Scientist: The target is a helix-turn-helix transcriptional regulator from Actinomycetes: MKATRVTNTIRAQRFAHGEMTQAELARRIGVSRQTVIAIEQGRYSPSLEMAFQIAQVFGVPLDSVFQYAAARTGGSDSDDTSNGNGNGTGTGTEGEVT

The starting antibody Fv, numbered sequentially along each chain, is: VH: QVQLQESGPGLVKPSETLSLTCTVSGFSTYPYSVHWVRQAPGKGLEWLGVIDYQEVTDYNTPFTSRLTISVDTSKNQFSLKLSSVTAADTAVYYCAREIGADLEHWGQGTLVTVSS VL: EIVLTQSPDFQSVTPKEKVTITCRASQSVFMILHWYQQKPDQSPKLLIKHADTLASGIPSRFSGSGSGTDFTLTINSLEAEDAATYYCQQAFSDPLTFGQGTKLEIK

Predicted structure:
Amino acid sequence: MKATRVTNTIRAQRFAHGEMTQAELARRIGVSRQTVIAIEQGRYSPSLEMAFQIAQVFGVPLDSVFQYAAARTGGSDSDDTSNGNGNGTGTGTEGEVT
Amino acid sequence: QVQLQESGPGLVKPSETLSLTCTVSGFSTYPYSVHWVRQAPGKGLEWLGVIDYQEVTDYNTPFTSRLTISVDTSKNQFSLKLSSVTAADTAVYYCAREIGADLEHWGQGTLVTVSS
Amino acid sequence: EIVLTQSPDFQSVTPKEKVTITCRASQSVFMILHWYQQKPDQSPKLLIKHADTLASGIPSRFSGSGSGTDFTLTINSLEAEDAATYYCQQAFSDPLTFGQGTKLEIK
């Protein structure tokens, strides 16, 4: 079976949240550590409810943890031209609501 | 290359504490967890619990009041203690190493008989 | 706790036949299900991980399939050395649980 196209940043989120272990995340969402490992590795997508539970553990929106993108190379050329403005202006980016 | 070996007394009296050691040898480049699984004679496999590389434990519900799993990292030894044993605790006890969410390496098992 | 029920409990089989063993979970374990082989007086040996992935060193005559609650282990051309007891195991939720086992014997 091919791995899911849903990607995630769970490992990064765990490290940003006190270096939370996979075991601790598992405990908080009521699953085994093996389940957390499988999700992080992209072996399957969690249920919608479980995905929200994970995001809630980290206190972030769902799309900060899980993304659905075709396996793109990420070779976009959004270099300095994409930021020639945007980092300092804060225009419209406040639209993300927590 | 990785080897696990269970050791301990083969006979334990009822109401006493069953105490086993699992010695893990061989090279590993990855953190691992050690699980304990038992099998009563002629019966299926029963998961007892796990200790992970951060020494966090998790126990099967019927055993939470009687079971202690620990590790002595200086000796690469994992321990299981099961208190207040009865004849129902007679089984072959296995330790098994988990890397990446599956139990790929198992010890040979050691039979523990609970009898007066 | 998630109960795994295997079928059949016992099967007498002829070499070179196709053998199918099933495992049914009392609730979804998604793909987090493993299969083990245990020969007499030996420890369990991992055959299939995550429902369909062959463990290292396992012959290709073994395969696994299924997701959710219904899983199958298949031996496509049975060999005499495959006489053993087979267990499914879920690792989706604590406590980790095993099926009751399926014993295969050679006719």
């Amino acid at each position: 079976m091919k791995a899911t196209r849903v990607t995630n940043t769970i490992r990064a989120q765990r490290f940003a949240h006190g270096e939370m272990t996979q075991a601790e995340l598992a405990r908080r969402i009521g699953v085994s550590r093996q389940t957390v490992i499988a999700i992080e590795q992209g072996r399957y997508s969690p249920s919608l409810e479980m995905a929200f539970q994970i995001a809630q553990v980290f206190g972030v929106p769902l799309d900060s943890v899980f993304q659905y993108a075709a396996a793109r190379t990420g070779g976009s050329d959004s270099d300095d031209t994409s930021n020639g403005n945007g980092n300092g202006t804060g225009t419209g980016t406040e639209g993300e609501v927590t | 290359q990785v080897q696990l070996q269970e050791s301990g007394p083969g006979l334990v009296k009822p109401s006493e504490t069953l105490s086993l050691t699992c010695t893990v040898s061989g090279f590993s480049t990855y953190p691992y967890s050690v699980h304990w699984v038992r099998q009563a004679p002629g019966k299926g496999l029963e998961w007892l619990g796990v200790i992970d590389y951060q020494e966090v434990t998790d126990y099967n519900t019927p055993f939470t009041s009687r079971l202690t799993i620990s590790v002595d990292t200086s000796k690469n030894q994992f321990s299981l203690k099961l208190s207040s044993v009865t004849a129902a605790d007679t089984a072959v006890y296995y330790c098994a190493r988990e890397i990446g969410a599956d139990l790929e390496h198992w010890g040979q098992g050691t039979l523990v008989t609970v009898s007066s | 706790e998630i109960v795994l029920t295997q079928s059949p409990d016992f099967q007498s089989v002829t070499p070179k036949e196709k053998v199918t063993i099933t495992c049914r979970a009392s609730q979804s374990v998604f793909m987090i299900l493993h299969w083990y082989q245990q020969k007499p007086d030996q420890s369990p040996k991992l055959l299939i991980k995550h429902a369909d992935t062959l463990a290292s060193g396992i012959p290709s005559r073994f395969s696994g399939s299924g997701s959710g609650t219904d899983f199958t282990l298949t031996i496509n051309s049975l060999e005499a050395e495959d006489a053993a007891t087979y267990y499914c195991q879920q690792a989706f939720s604590d406590p980790l649980t095993f099926g009751q086992g399926t014993k295969l014997e050679i006719k």

Colleague: Every structure here, and every gain, loss or lack of effect, is computed rather than measured.

Scientist: What does VH D58E do?

Colleague: It ranks better and becomes the current lead. The starting design has no reliable placement on the target, whereas VH Glu58, in CDR-H2, forms a salt bridge with target Arg33. The extra methylene may help the carboxylate reach the arginine.

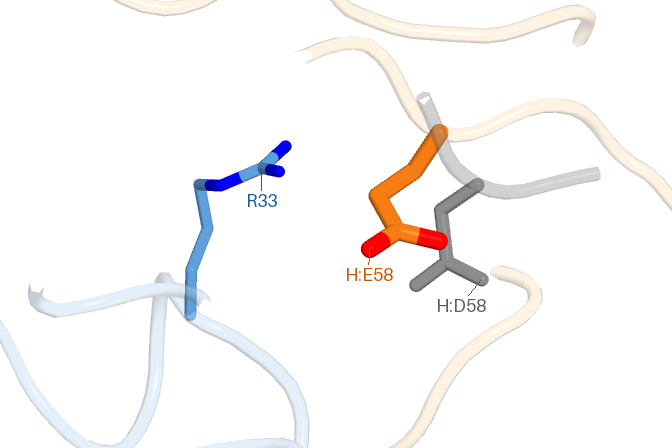
VH D58E beside target Arg33, with the old side chain gray, the new one orange and the target blue. Dashes in these pictures mark polar contacts in a single prediction; some don't hold up in repeat predictions, and the text doesn't count them.

Scientist: And VL A91I, in CDR-L3?

Colleague: Predicted binding is essentially unchanged, so alanine stays. Either residue rests against target Gln34 and hydrogen-bonds to target Ser32 and Thr35 through its backbone, which may explain the tolerance.

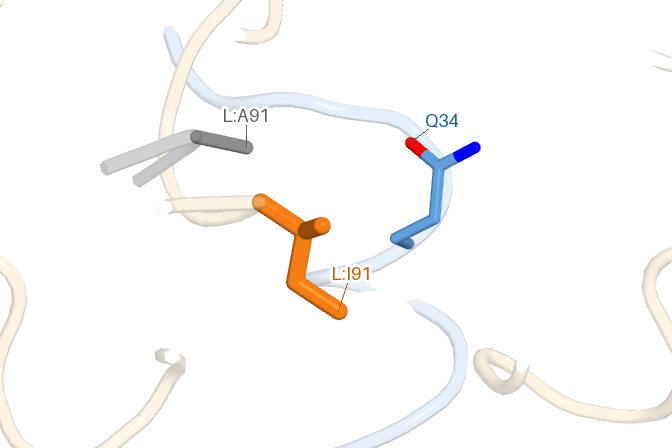
VL A91I beside target Gln34.

Scientist: What about VL T53E, in CDR-L2?

Colleague: It ranks about level and is not kept. Threonine has no consistent partner, while glutamate touches target Met1 and pairs with target Arg43. The contacts don't explain why this brings no benefit.

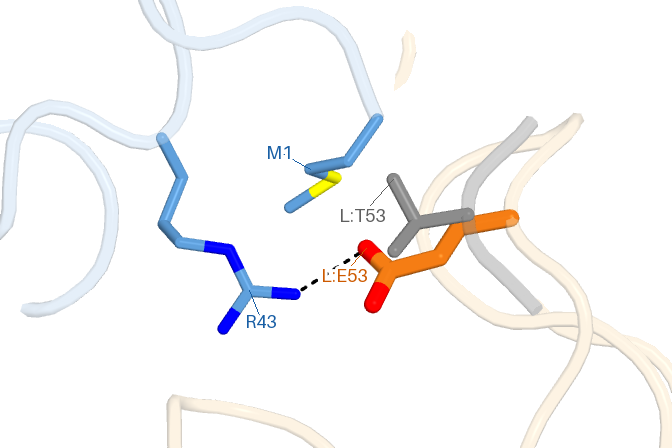
VL T53E with target Met1 and Arg43.

Scientist: How does VH D52W + VL F30Q fare?

Colleague: It comes out far behind in the prediction, with no dependable pose. In the current lead, VH Asp52 forms a salt bridge with target Arg33, and VL Phe30 lies against target Tyr44 and Ser47. Trading that acid for a bulky indole is a plausible cause, but neither substitution is tested alone.

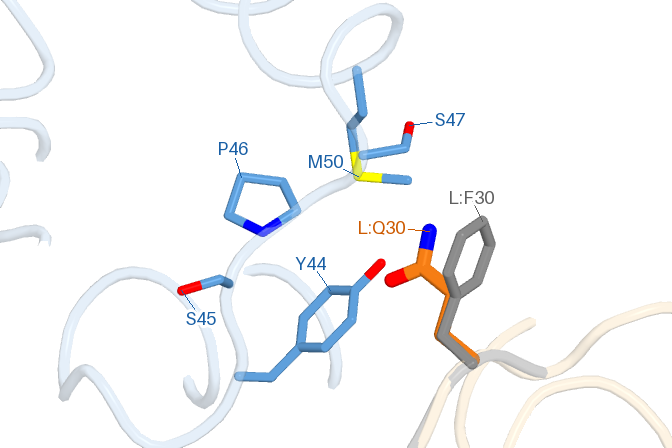
VL F30Q laid onto the earlier pose, with target Tyr44, Ser47 and Met50.

Scientist: And VH V56E + VL F30D?

Colleague: Predicted binding is improved, and both carry forward. VH Val56 only grazes target Ala23 and Arg33, whereas glutamate makes a backbone hydrogen bond to that arginine. In CDR-L1, VL Asp30 replaces ring packing with a hydrogen bond to target Tyr44. The pose also moves, with VH Tyr53 gaining a bond to target Gln22 while bonds to target Gln34 are lost, so credit is hard to assign.

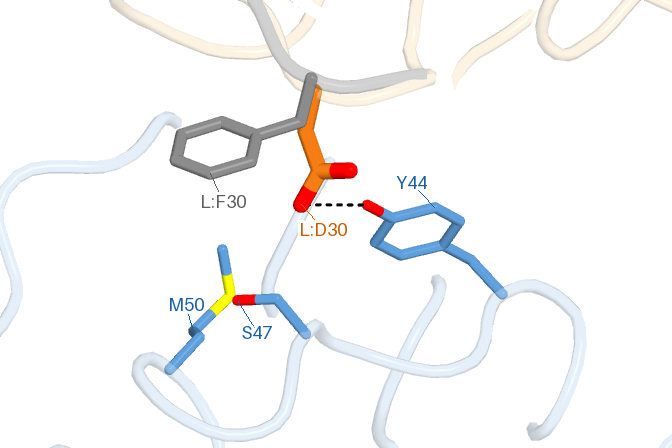
VL F30D with target Tyr44, Ser47 and Met50, the old binder laid onto the new pose.

Scientist: What happens with VH S33D, in CDR-H1?

Colleague: It ranks lower and is dropped. Serine has no stable contact, and aspartate gains a salt bridge with target Arg33. However, the binder shifts, VH Glu58 loses its own bridge, and VH Tyr53 lets go of target Gln22. The acids may be competing for one arginine.

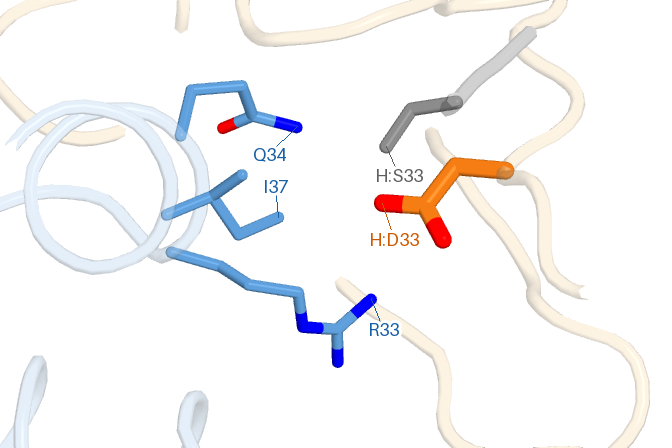
VH S33D with target Arg33, Gln34 and Ile37.

Scientist: And VH D52Y + VL D94K?

Colleague: The pair is predicted to weaken binding greatly, and no credible pose remains. VH Asp52's salt bridge with target Arg33 is again given up for a ring, while VL Asp94, against target Ser32, has its charge reversed. Either could be responsible.

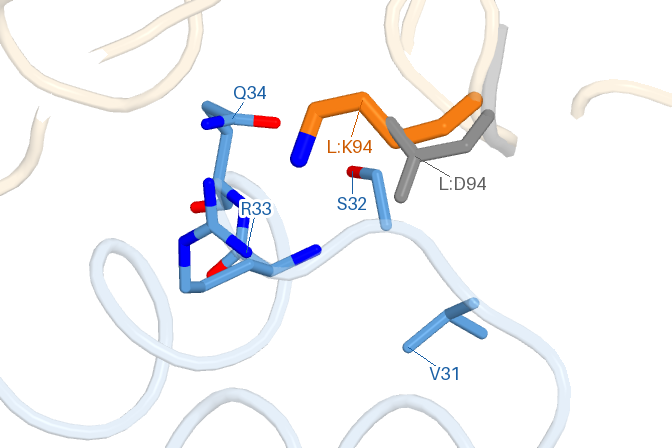
VL D94K laid onto the earlier pose, with target Val31 through Gln34.

Scientist: What about VH Y30R + VL I32R?

Colleague: That ranks worse, so the current lead stands. VH Tyr30 only brushes target Arg43, and arginine puts a like charge close to it. VL Arg32 keeps isoleucine's contacts with target Thr35 and Tyr44 and adds a hydrogen bond to the threonine. Repulsion may outweigh that gain.

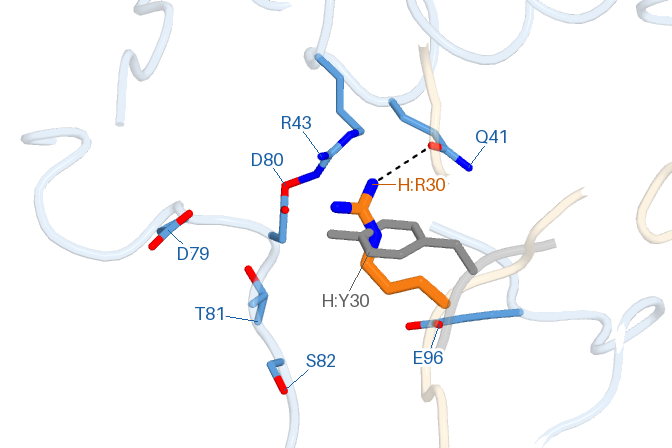
VH Y30R with target residues including Gln41, Arg43 and Asp80.

Scientist: How about VH I99Q + VL D52P + VL S93G?

Colleague: This variant comes out ahead in the prediction and becomes the current lead. All three sites lose faint contacts: VH position 99 with target Ile37 and Gln41, VL position 52 with target Lys2, and VL position 93 with target Val31. VH Ser33 gains a hydrogen bond to target Gln34, but VL Asp30 and VL Phe92 lose theirs to target Tyr44 and Thr35. The contacts offer no clear explanation.

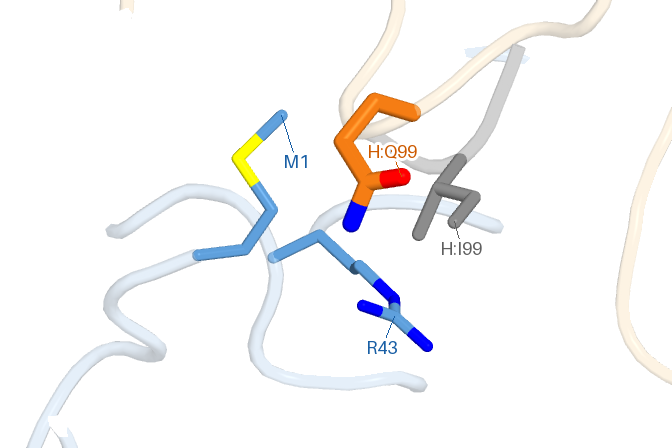
VH I99Q with target Met1 and Arg43, the old binder laid onto the new pose.

Scientist: And VH Y53F + VL D30L + VL G93K?

Colleague: Predicted binding is reduced, so none is kept. VH Tyr53 hydrogen-bonds to target Gln22 and leans on target Ile37; phenylalanine, lacking the hydroxyl, holds neither in the shifted pose. VL Leu30 gives up aspartate's bond to target Ser47, and VL Lys93 merely skims target Gly30 through Ser32. The lost hydrogen bonds are reasonable suspects.

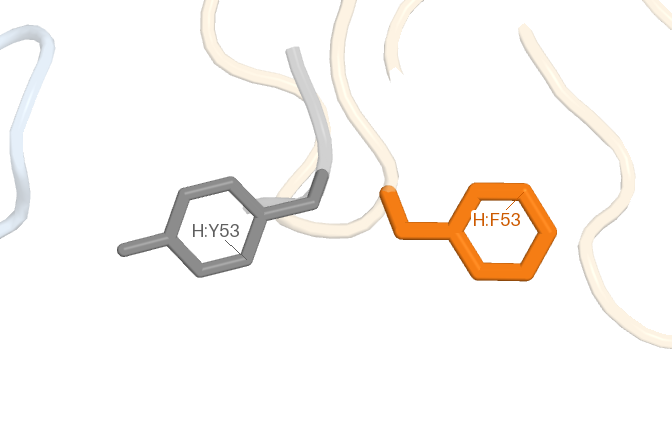
VH Y53F, the old binder laid onto the new pose, with no target residue close enough to draw.

Scientist: What does VL I32F do?

Colleague: It ranks far lower, and the binder can no longer be placed with confidence. Isoleucine, in CDR-L1, sits against target Thr35 and Tyr44, where a rigid ring probably doesn't fit.

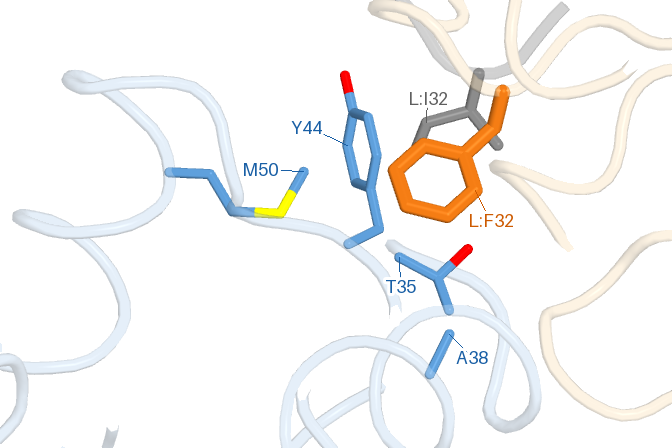
VL I32F with target Thr35, Ala38, Tyr44 and Met50.

Scientist: And VH V50Y + VH T57R + VL K49V?

Colleague: The combination comes out behind in the prediction. VH Val50 rests on target Gln34, whereas tyrosine contacts and hydrogen-bonds to target Arg33. VH position 57 and framework VL position 49 lose marginal contacts with target Arg33 and Met1. The binder moves, shedding contacts with target Gln22, Gln34 and Ile37, perhaps to accommodate the ring, though its effect isn't isolated.

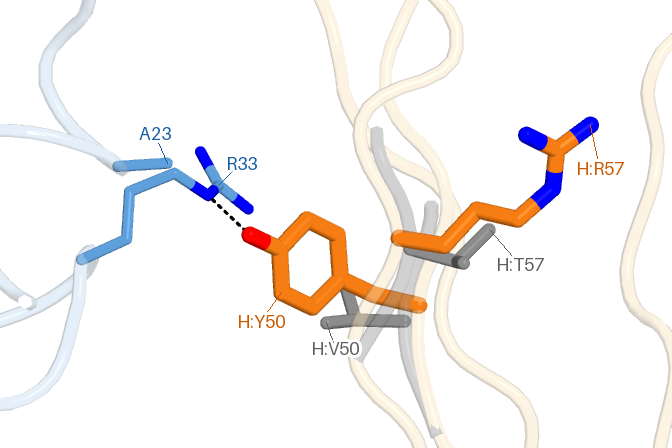
VH V50Y + VH T57R with target Ala23 and Arg33, the old binder laid onto the new pose.

Scientist: What about VH E98M + VH Q99W, in CDR-H3?

Colleague: Predicted binding is sharply reduced. Methionine still touches target Gln34 but loses glutamate's hydrogen bond, and tryptophan presses on target Arg43, which glutamine hardly reaches. The pose shifts, taking VH Val50 off target Gln34. These polar partners may be poorly served by large hydrophobic groups.

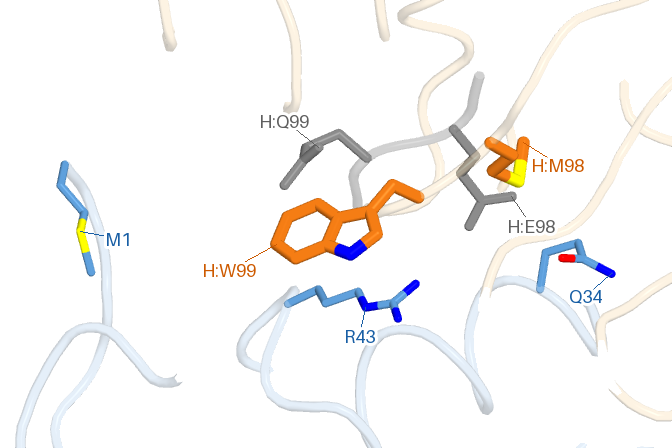
VH E98M + VH Q99W with target Met1, Gln34 and Arg43.

Scientist: And VL D30S?

Colleague: It ranks worse, so aspartate stays. The hydrogen bond to target Ser47 gives way to glancing contact with that residue and target Tyr44. Serine may be too short, or the charge may matter.

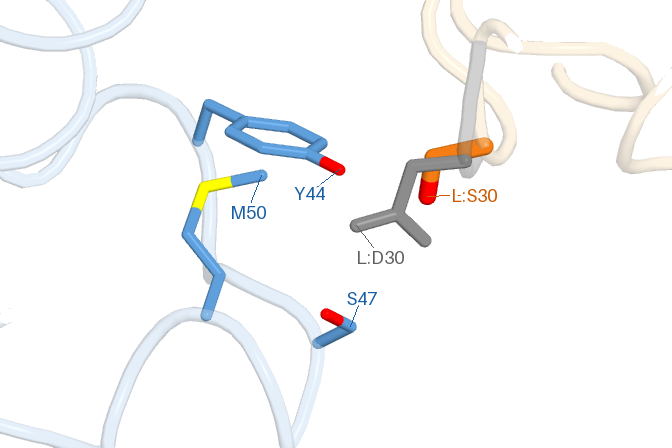
VL D30S with target Tyr44, Ser47 and Met50.

Scientist: How does VH E98D fare?

Colleague: It is predicted to strengthen binding and is kept. The shorter acid loses glutamate's hydrogen bond and scarcely touches target Gln34, so that bond appears dispensable. Meanwhile, VH Thr57's backbone bonds to target Arg33, and VL Asp94 bonds to that arginine's backbone. Shortening may let neighboring loops settle closer.

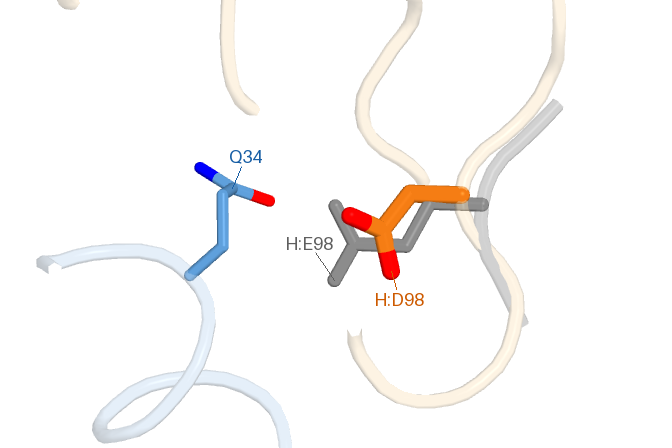
VH E98D beside target Gln34.

Scientist: And VH Q54Y + VH A101L + VL I32F?

Colleague: It ranks far worse, with no trustworthy pose. It replaces VH Gln54, which hydrogen-bonds to target Gln22, and enlarges VH Ala101 beside target Gln34, Thr35 and Ala38. VL I32F had a similar effect alone, so the VH substitutions cannot be judged.

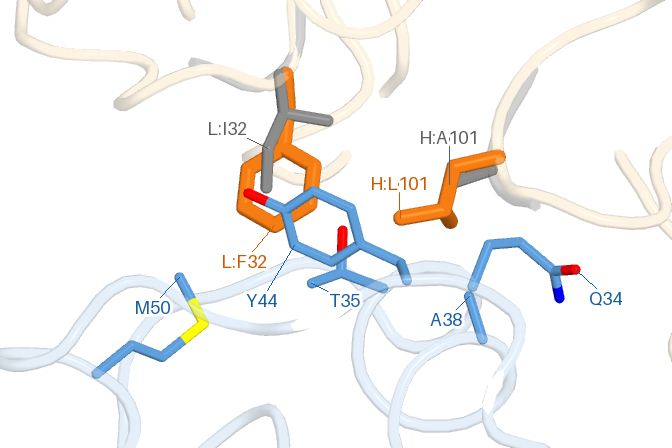
VH A101L + VL I32F laid onto the earlier pose, with target Gln34, Thr35, Ala38, Tyr44 and Met50.

Scientist: Which design is best overall?

Colleague: The one carrying VH V56E + D58E + E98D + I99Q and VL F30D + D52P + S93G. It ranks far higher than the start, with moderate confidence in its predicted interface: VH: QVQLQESGPGLVKPSETLSLTCTVSGFSTYPYSVHWVRQAPGKGLEWLGVIDYQEETEYNTPFTSRLTISVDTSKNQFSLKLSSVTAADTAVYYCARDQGADLEHWGQGTLVTVSS VL: EIVLTQSPDFQSVTPKEKVTITCRASQSVDMILHWYQQKPDQSPKLLIKHAPTLASGIPSRFSGSGSGTDFTLTINSLEAEDAATYYCQQAFGDPLTFGQGTKLEIK

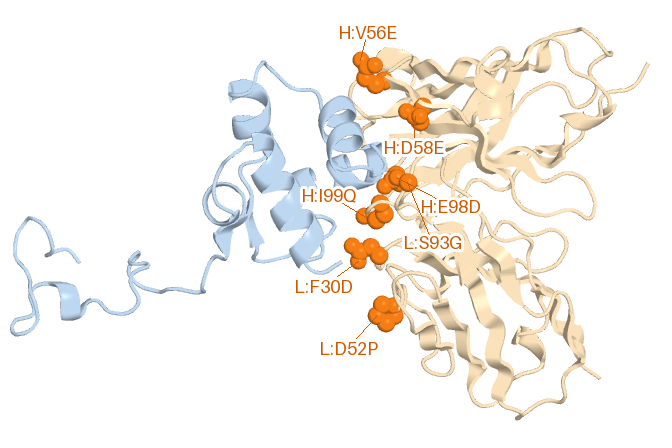
The final complex, target pale blue and binder pale orange, with side chains that differ from the start as orange spheres.

Scientist: What does this target want from a binder?

Colleague: The predictions favor acids at VH Asp52 and VH Glu58 for the helical target Arg33, and hydrogen bonds from VH Tyr53 and VH Gln54 to target Gln22. Around target Gln34 they favor compact residues: VH Ser33, VH Val50 and VH Asp98. VL Asp30 suits target Ser47, aliphatic VL Ile32 suits target Thr35 and Tyr44, and the CDR-L3 backbone holds target Ser32 and Thr35.

They disfavor another acid at VH position 33 and phenylalanine at VL position 32. Less certainly, since those substitutions come in combinations, they argue against rings at VH positions 50 and 52, hydrophobic bulk at VH positions 98 and 99 together, and positive charge near target Arg43.